# An antibody Fv against a DUF2240 family protein

The surface covered by the binder runs from a helix bearing aspartate, lysine and small hydrophobic side chains to an acidic helix end and the loop that follows it. It belongs to a DUF2240 family protein from Candidatus Bathyarchaeota archaeon, and the sequence may represent just one domain.

Target: MTDISKFNDKELAFLRIICSSEHKHISQDVVREKLVEAEIIDPDEFKDLKKGLLYSGVIGIVYGNITLEKEEISDLLTI

Starting Fv: VH: QVQLQQSGDDLVKPGASVKLSCKASGYTFTEYNMDWIKQRPGQGLEWIGRIHPRLLIGYYNEIFKGKATLTVDISSSTAYIQLSSLSSEDSAVYFCARPIKMKGAMDYWGQGTSVTVSS VL: DIQMTQSPASLSASVGETVTITCRTSGDRKSKRAWYQQKQGKSPQLLVYNISTLADGVPSRFSGSGSVTQYTLKISSLQPEDFGNYYCQHSSLYSRTFGGGTKVEIK

The two are predicted to dock like this:
């Protein structure tokens, strides 16, 4: 069972953007823009943040779009 | 007409907690951070922290960690600050303010809520 | 921790004079700068952001200039309604800091 307590606040914000998107599928450029516009990250931080979530297996990338690979995260973040 | 309407002034006892509200209208609440600022009588402005209502991440001035907790209620477009373990140093006016996106400057401010901590 | 020094702490000037308030900061070029006016008993009002951009509705006698380490607010042709307190601000992604304030009194 996925434990969201192991994610830091920036990772949770990243995942919330994905979970609020249509079909849990969103351009990585749009995710970056939303995080930067919300002043959650500096643009230089996106690559490492994305890479950490990729390595954990909670997200994937298909043709430049980020996908949620563990659907139970959506339920855990939707309160 | 962006408006930030803050809750009424409070008189509280030392050691208690208080929760202040800031109701937003005239804009999409979830698209902007909400900042909180403290001003002691006759003193300058001191930034407490900010919270993003949709992404639920807050950034705090280090001196307010453990003192202040920022929360939101999206359904009522309301931001909150809870102040714990109140002492005379917490007696101040507390403002909420909305920053311009990516500019770090607050273009709309609430009217302020005065908290008085009495013995 | 950002080091900020706002000067002067107070000044007195006659109507029609030009005054300058200065803020020095240790912040870097990624951070943002702003100026606020606060009249007694009121909320602060944004005057200038991004060093030199006037906020909407602010009279053109207010101007901002300078660099990320030293920036100024200039009030040309001081008016009676300009008395009050002025604050500079530094803002980064992670924190905001206000200067100590400048009280402007009209002679």
């Amino acid at each position: 069972m996925t434990d969201i307590s192991k994610f830091n606040d920036k990772e949770l914000a990243f995942l919330r953007i994905i979970c609020s998107s249509e079909h849990k599928h969103i351009s990585q450029d749009v995710v970056r823009e939303k995080l930067v516009e919300a002043e959650i990250i500096d643009p230089d931080e996106f690559k490492d943040l994305k890479k950490g979530l990729l390595y954990s297996g909670v997200i994937g990338i298909v043709y430049g779009n980020i996908t949620l690979e563990k659907e139970e995260i959506s339920d855990l973040l939707t309160i | 007409q962006v408006q930030l309407q803050q809750s009424g002034d409070d008189l509280v006892k030392p050691g208690a907690s208080v929760k202040l509200s800031c109701k937003a209208s005239g804009y999409t609440f979830t698209e902007y951070n909400m900042d909180w600022i403290k001003q002691r009588p006759g003193q300058g402005l001191e930034w407490i922290g900010r919270i993003h209502p949709r992404l639920l991440i807050g950034y705090y001035n280090e001196i307010f960690k453990g003192k202040a907790t920022l929360t939101v209620d999206i359904s009522s477009s309301t931001a909150y600050i809870q102040l714990s373990s109140l002492s005379s140093e917490d007696s101040a006016v507390y403002f909420c303010a909305r920053p311009i996106k990516m500019k770090g400057a607050m273009d709309y401010w609430g009217q302020g809520t005065s908290v008085t901590v009495s013995s | 921790d950002i080091q900020m020094t706002q000067s002067p702490a107070s000044l007195s000037a006659s109507v029609g004079e030009t005054v300058t308030i200065t803020c020095r900061t240790s912040g870097d070029r990624k951070s943002k700068r702003a100026w606020y006016q606060q009249k007694q008993g009121k909320s602060p009002q944004l005057l200038v952001y991004n060093i030199s951009t006037l906020a909407d509705g602010v009279p053109s006698r207010f101007s901002g200039s300078g660099s990320v380490t030293q920036y100024t607010l200039k009030i040309s042709s001081l008016q009676p309604e300009d008395f009050g307190n002025y604050y500079c601000q530094h803002s980064s992604l992670y924190s905001r800091t206000f200067g100590g304030g400048t009280k402007v009194e009209i002679k």

All structures and binding effects here are computed, and however plausible, none has been measured. Numbering is sequential along each chain, not by an antibody scheme. Binder residues are labelled heavy-chain or light-chain, and unlabelled residues are the target's. Each mutant is built on the template, the best design so far, and compared with it.

## Around K10 and I40

The first mutant combines heavy-chain N33->Y and Y59->I with light-chain Y94->W. The old residues hydrogen-bond to the A38 backbone, the I40 backbone, and K10 and E45, respectively. Carrying these mutations, the binder is predicted to bind worse. The tyrosine keeps the A38 bond, but the isoleucine only grazes I40, and the tryptophan rests against D9, K10 and I40. Losing hydroxyl-mediated bonds may contribute.

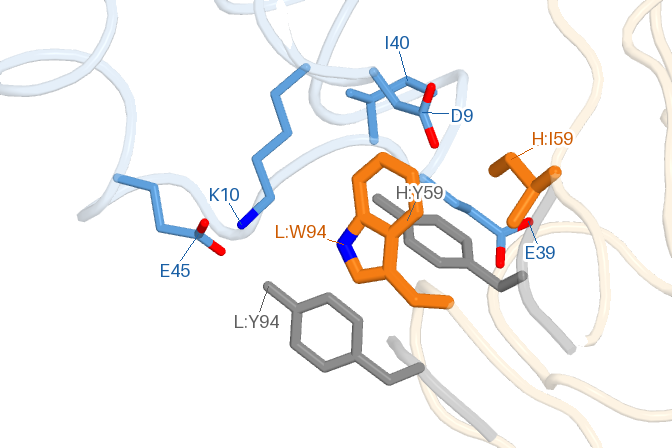
Light-chain Y94->W and heavy-chain Y59->I near D9, K10, I40 and E45, with old side chains gray, new ones orange and target residues blue. Only one of the repeated predictions is pictured each time, with dashes for its possible hydrogen bonds; the description keeps to bonds found in a majority of the models.

Heavy-chain I57->G removes a side chain touching D9, K10 and I40, while heavy-chain K103->E replaces one without steady contact. If both are introduced, binding is expected to improve, and this mutant becomes the template. Heavy-chain L56 takes over contact with D9 and I40, while the glutamate brushes E39. Loop rearrangement might help, but the contacts offer no clear explanation.

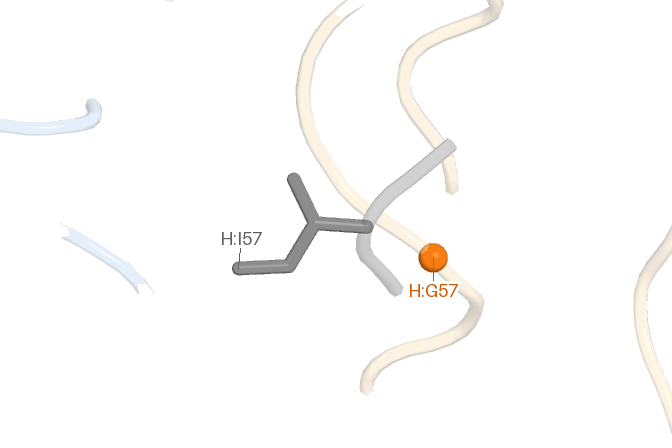
Heavy-chain I57->G, with the old binder laid onto the new pose and no target residue close enough to draw.

## The E39 loop and the R16 helix

Heavy-chain R50->Q and G104->L replace residues that hydrogen-bond to the A38 and E39 backbone and to E39, respectively. The variant is predicted to show much weaker binding than the template. It cannot be placed reliably on the target; lost positive charge or crowding beside E39 could be responsible.

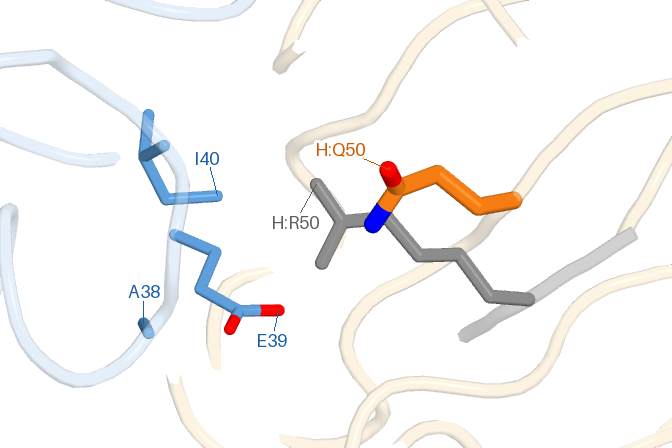
Heavy-chain R50->Q beside A38, E39 and I40.

Heavy-chain L55->I alters a residue that touches I17 and bonds through its backbone to R16. Light-chain Y94->F alters one lying against K10. This variant is expected to bind far worse. No dependable model of the complex emerges, so even these modest changes, shifted branching and a missing hydroxyl, may matter.

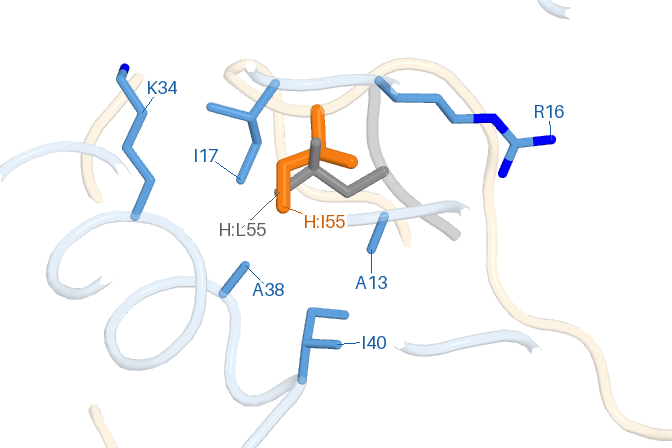
Heavy-chain L55->I among A13, R16, I17 and I40.

Heavy-chain R50->H, L56->I and G104->R change the arginine bonded to A38 and E39, the leucine on D9 and I40, and the glycine bonded to E39. Against the target, the mutant is predicted to perform far worse. The new arginine forms salt bridges with E39 and D42, but the histidine merely touches E39, the isoleucine turns to R16, and CDR-H3 releases E37. The salt bridges apparently cannot offset the lost backbone bonds.

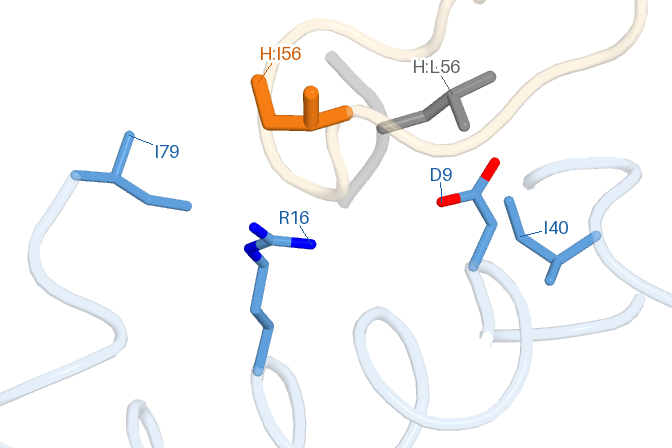
Heavy-chain L56->I near D9, R16 and I40.

Heavy-chain E103->K and light-chain S92->P both replace residues that just brush E39. Their predicted effect is strongly detrimental. The lysine still skims E39, the proline makes no steady contact, and light-chain L93 loses E39. Proline may distort CDR-L3, although the charge reversal could also count.

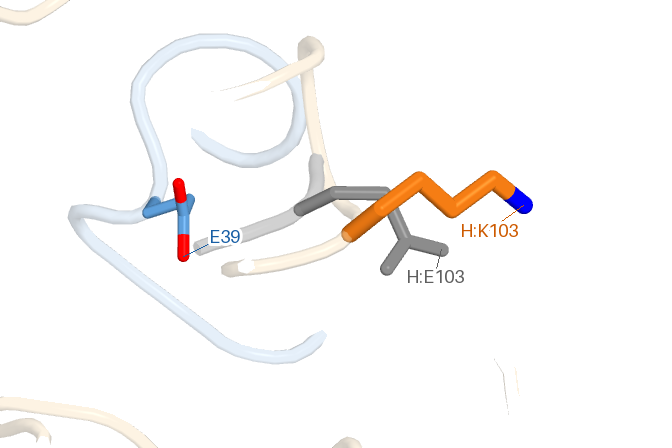
Heavy-chain E103->K near E39.

Heavy-chain R50->E and L55->Y, with light-chain Y94->G, replace the partners of A38 and E39, R16 and I17, and K10, respectively. Carrying them, the binder is expected to bind worse. The tyrosine spreads over A13, I17, A38 and I40, but the glycine loses contact and the glutamate sits near E39, where like charges presumably repel.

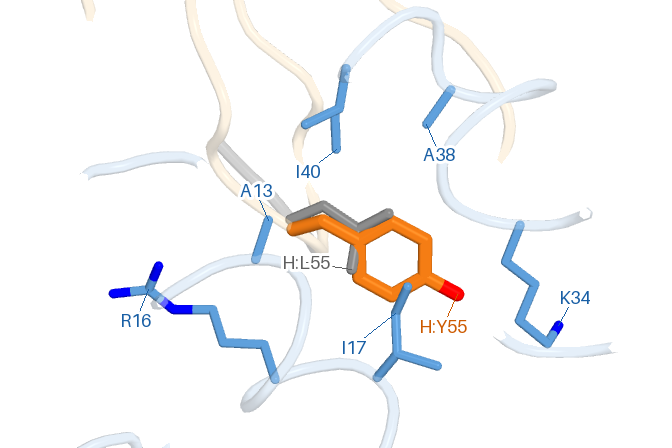
Heavy-chain L55->Y among A13, I17, A38 and I40.

Heavy-chain L55->F changes the leucine at R16 and I17, and light-chain L93->T changes the one lying along E39 to D42. If both are introduced, predicted binding weakens sharply. The phenylalanine touches more residues and the threonine bonds to D42, yet the threonine leaves I40 and heavy-chain R50 releases A38. Fit seems to matter more than added contact.

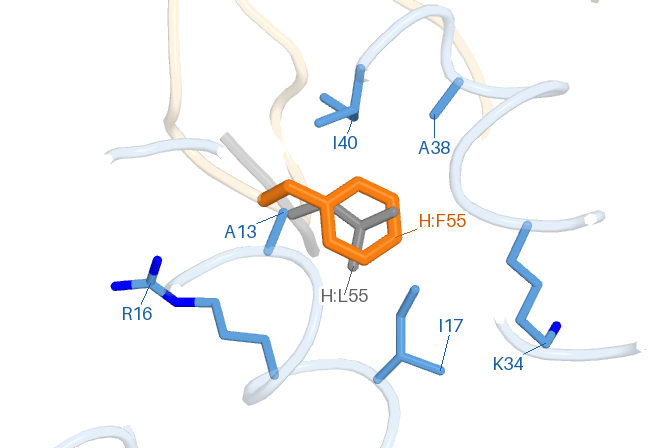
Heavy-chain L55->F among A13, R16, I17, A38 and I40.

Heavy-chain R54->G removes a side chain grazing R16 and I79, and heavy-chain G104->R replaces the glycine bonded to E39. The variant is expected to show binding on par with the template, which is retained. The new arginine again pairs with E39 and D42. Its apparent tolerance here suggests that heavy-chain R50->H or L56->I drove the earlier loss.

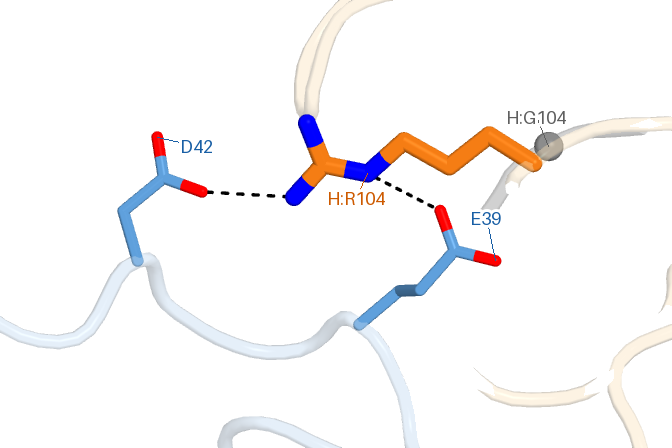
Heavy-chain G104->R beside E39 and D42.

Heavy-chain R50->Y and light-chain L93->N replace the arginine bonded to A38 and E39 and the leucine covering E39 to D42. As modelled, this mutant binds far worse. Its placement is too uncertain to read contacts, perhaps because both residues gripping that stretch change together.

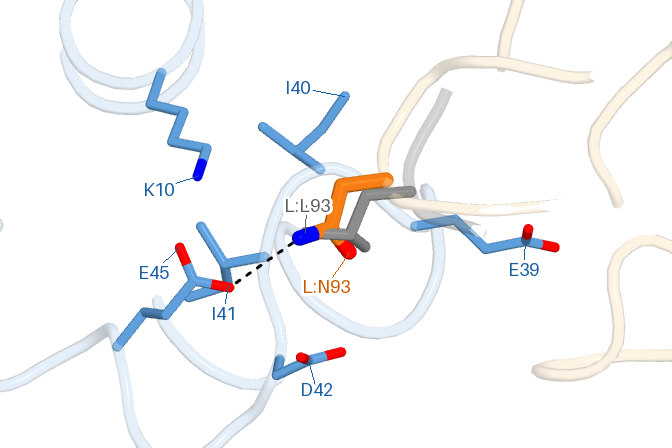
Light-chain L93->N along E39, I40, I41 and D42.

## The helix edges at E37 and S20

Heavy-chain H52->L alters a contact with A38. Heavy-chain M102->H replaces a residue that touches V36 and E37 and bonds backbone to backbone with E37. The variant is predicted to perform far worse. No trustworthy pose results, leaving the cause unresolved.

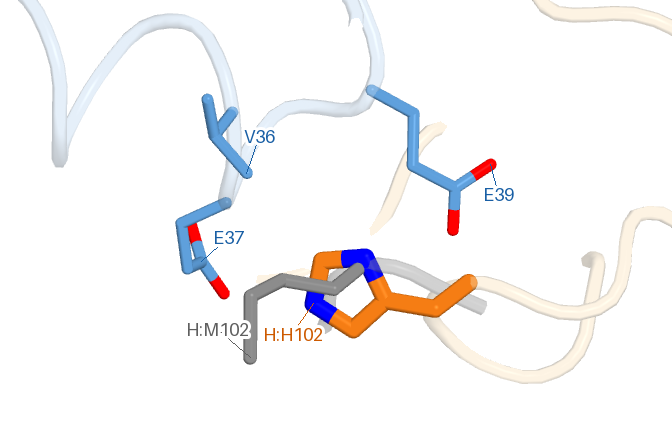
Heavy-chain M102->H near V36, E37 and E39.

Heavy-chain R54->F replaces the arginine grazing R16 and I79, and heavy-chain M102->G strips the side chain from V36 and E37. The predicted effect is favorable, making this the template. The phenylalanine settles against R16, S20 and I79, while the glycine keeps the backbone bond to E37. An aromatic ring plausibly suits R16 better than another positive charge, though either mutation could supply the gain.

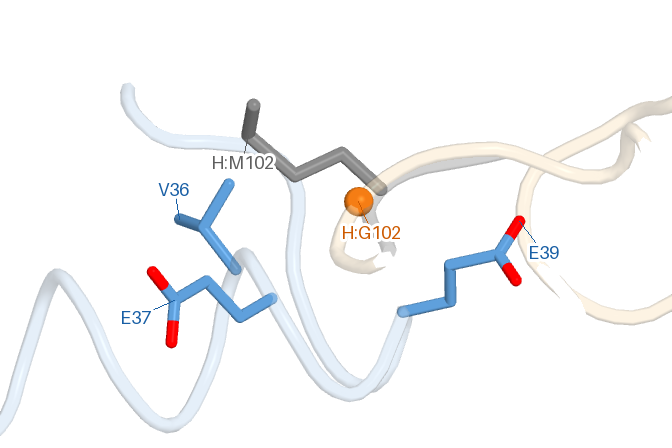
Heavy-chain M102->G near V36, E37 and E39.

Heavy-chain F54->Y modifies that ring on R16, S20 and I79, while light-chain S91->F and S92->Q replace serines skimming E39. Carrying these, the binder is predicted to bind worse. The tyrosine keeps the ring's contacts and adds a bond to the R16 backbone, but both light-chain replacements lose E39. Their bulk may unsettle CDR-L3.

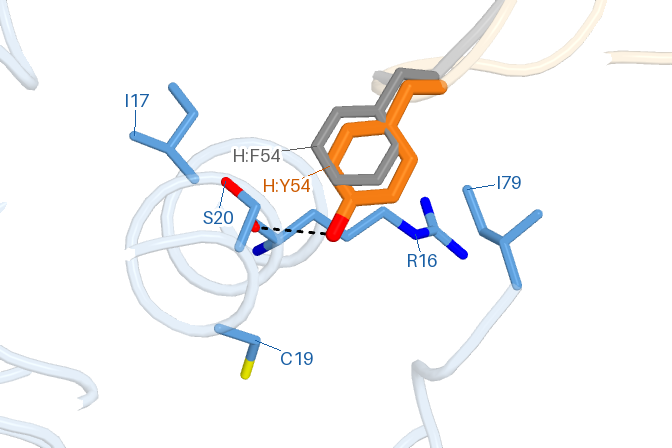
Heavy-chain F54->Y near R16, S20 and I79.

## The light-chain side of the loop

Heavy-chain G104->L replaces a glycine now only grazing E39, and light-chain L93->F replaces the leucine on E39, I40 and I41. If both are introduced, binding is expected to weaken greatly. The new leucine meets E39 and the phenylalanine reaches D42, but heavy-chain R50 and light-chain Y94 lose their bonds to the A38 and I40 backbone. Added hydrophobic bulk may push these neighbors out of position.

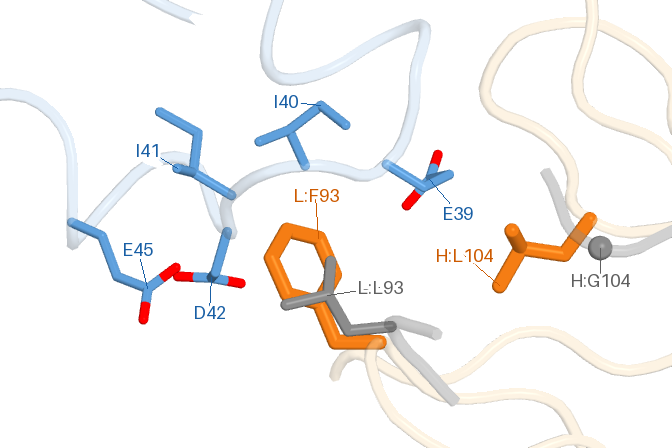
Light-chain L93->F and heavy-chain G104->L along E39 to D42.

Light-chain K30->R changes the salt-bridge partner of D44, and light-chain L93->W enlarges the residue on E39 to I41. The variant is predicted to show weaker binding than the template. The arginine bridges D42 and D44, and the tryptophan reaches P43 and bonds to the I41 backbone. However, both it and light-chain Y94 lose I40, which may outweigh those additions.

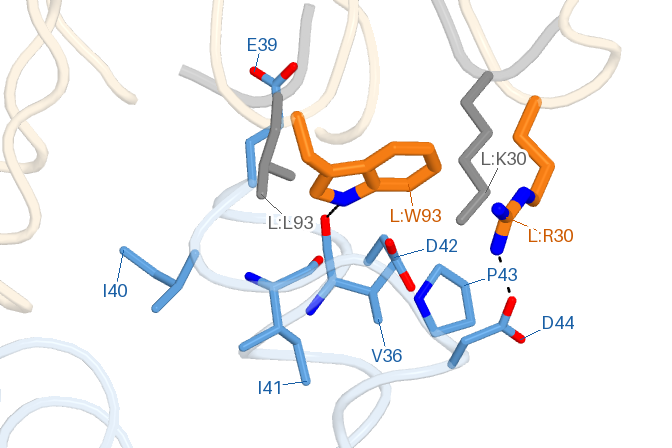
Light-chain L93->W and K30->R along E39 to D44.

Heavy-chain K101->N changes a contact with E37. Light-chain Y94->W replaces the tyrosine touching K10 and I40 and bonded to the I40 backbone. This mutant is expected to bind about equally, so the template stays. These contacts survive, and the tryptophan adds D9. Its apparent tolerance points toward the heavy-chain mutations as the first mutant's problem.

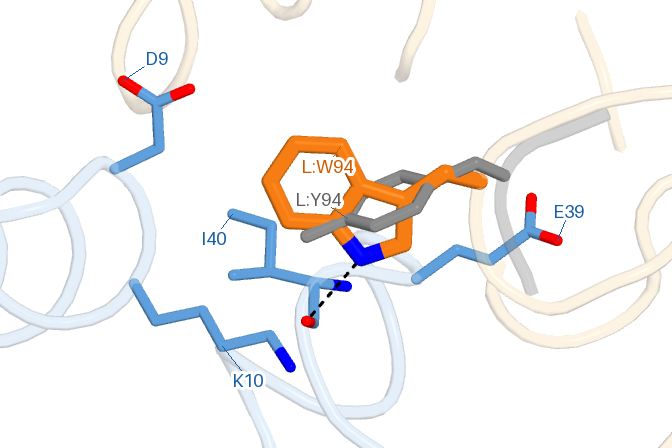
Light-chain Y94->W against D9, K10 and I40.

## The heavy-chain loops over I40 and A38

Heavy-chain G57->V, G58->I and P99->G all replace residues without steady target contact. Against the target, the mutant is predicted to perform better, and it becomes the template. Only the valine touches the target, at D9 and I40, while heavy-chain L55 regains its backbone bond to R16. Valine may fill this space more comfortably than the original isoleucine, though the other mutations could help by reshaping the loops.

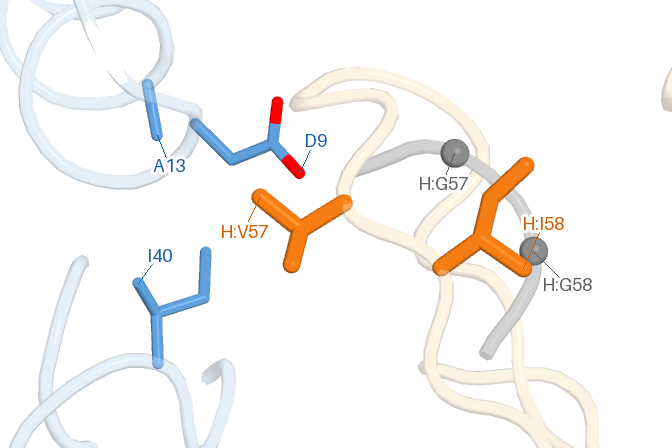
Heavy-chain G57->V and G58->I near D9, A13 and I40.

Heavy-chain R50->A removes the side chain bonded to the A38 and E39 backbone, and heavy-chain K101->R changes a contact with E37. The predicted effect is detrimental. The new arginine still touches E37, but the alanine reaches nothing, so the lost hydrogen bonds are the likelier cause.

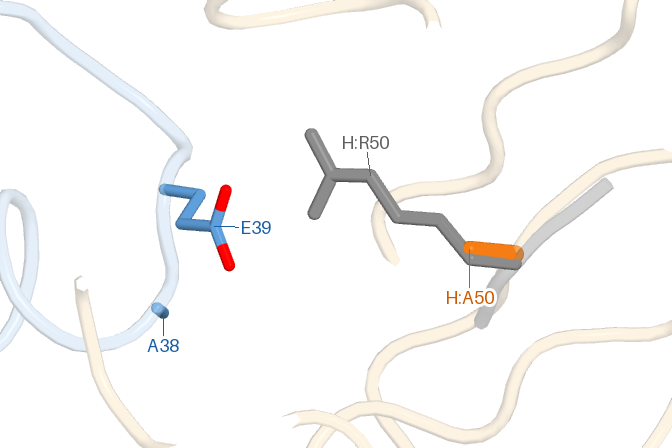
Heavy-chain R50->A near A38 and E39.

## What the target wants

The best design is the template carrying heavy-chain R54->F, I57->V, G58->I, P99->G, M102->G and K103->E relative to the start. Its interface is modelled with confidence, and it is predicted to bind far better than the starting Fv.

Final Fv: VH: QVQLQQSGDDLVKPGASVKLSCKASGYTFTEYNMDWIKQRPGQGLEWIGRIHPFLLVIYYNEIFKGKATLTVDISSSTAYIQLSSLSSEDSAVYFCARGIKGEGAMDYWGQGTSVTVSS VL: DIQMTQSPASLSASVGETVTITCRTSGDRKSKRAWYQQKQGKSPQLLVYNISTLADGVPSRFSGSGSVTQYTLKISSLQPEDFGNYYCQHSSLYSRTFGGGTKVEIK

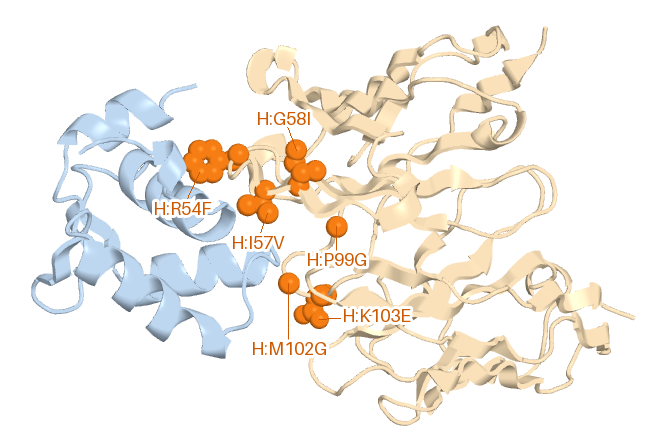
The final complex, with the target pale blue, the binder pale orange and side chains that differ from the start as orange spheres.

The predictions favor hydrogen bonds to the exposed backbone from E37 to E39, supplied by heavy-chain N33, R50 and G102. Positive side chains complement the acidic loop, with light-chain R96 at E39 and light-chain K30 at D44.

They also favor moderately sized hydrophobic residues around I40: heavy-chain L55, which also covers A13 and I17, heavy-chain V57 and light-chain L93. Aromatic rings appear to suit heavy-chain position 54, against R16 and S20, and light-chain position 94, beside K10.

Avoid replacing heavy-chain R50, heavy-chain L55 or light-chain L93, putting leucine at heavy-chain position 104, or disturbing light-chain S92. Every mutant doing so is predicted to bind worse, although each carries other mutations too, so no single substitution is established as the cause.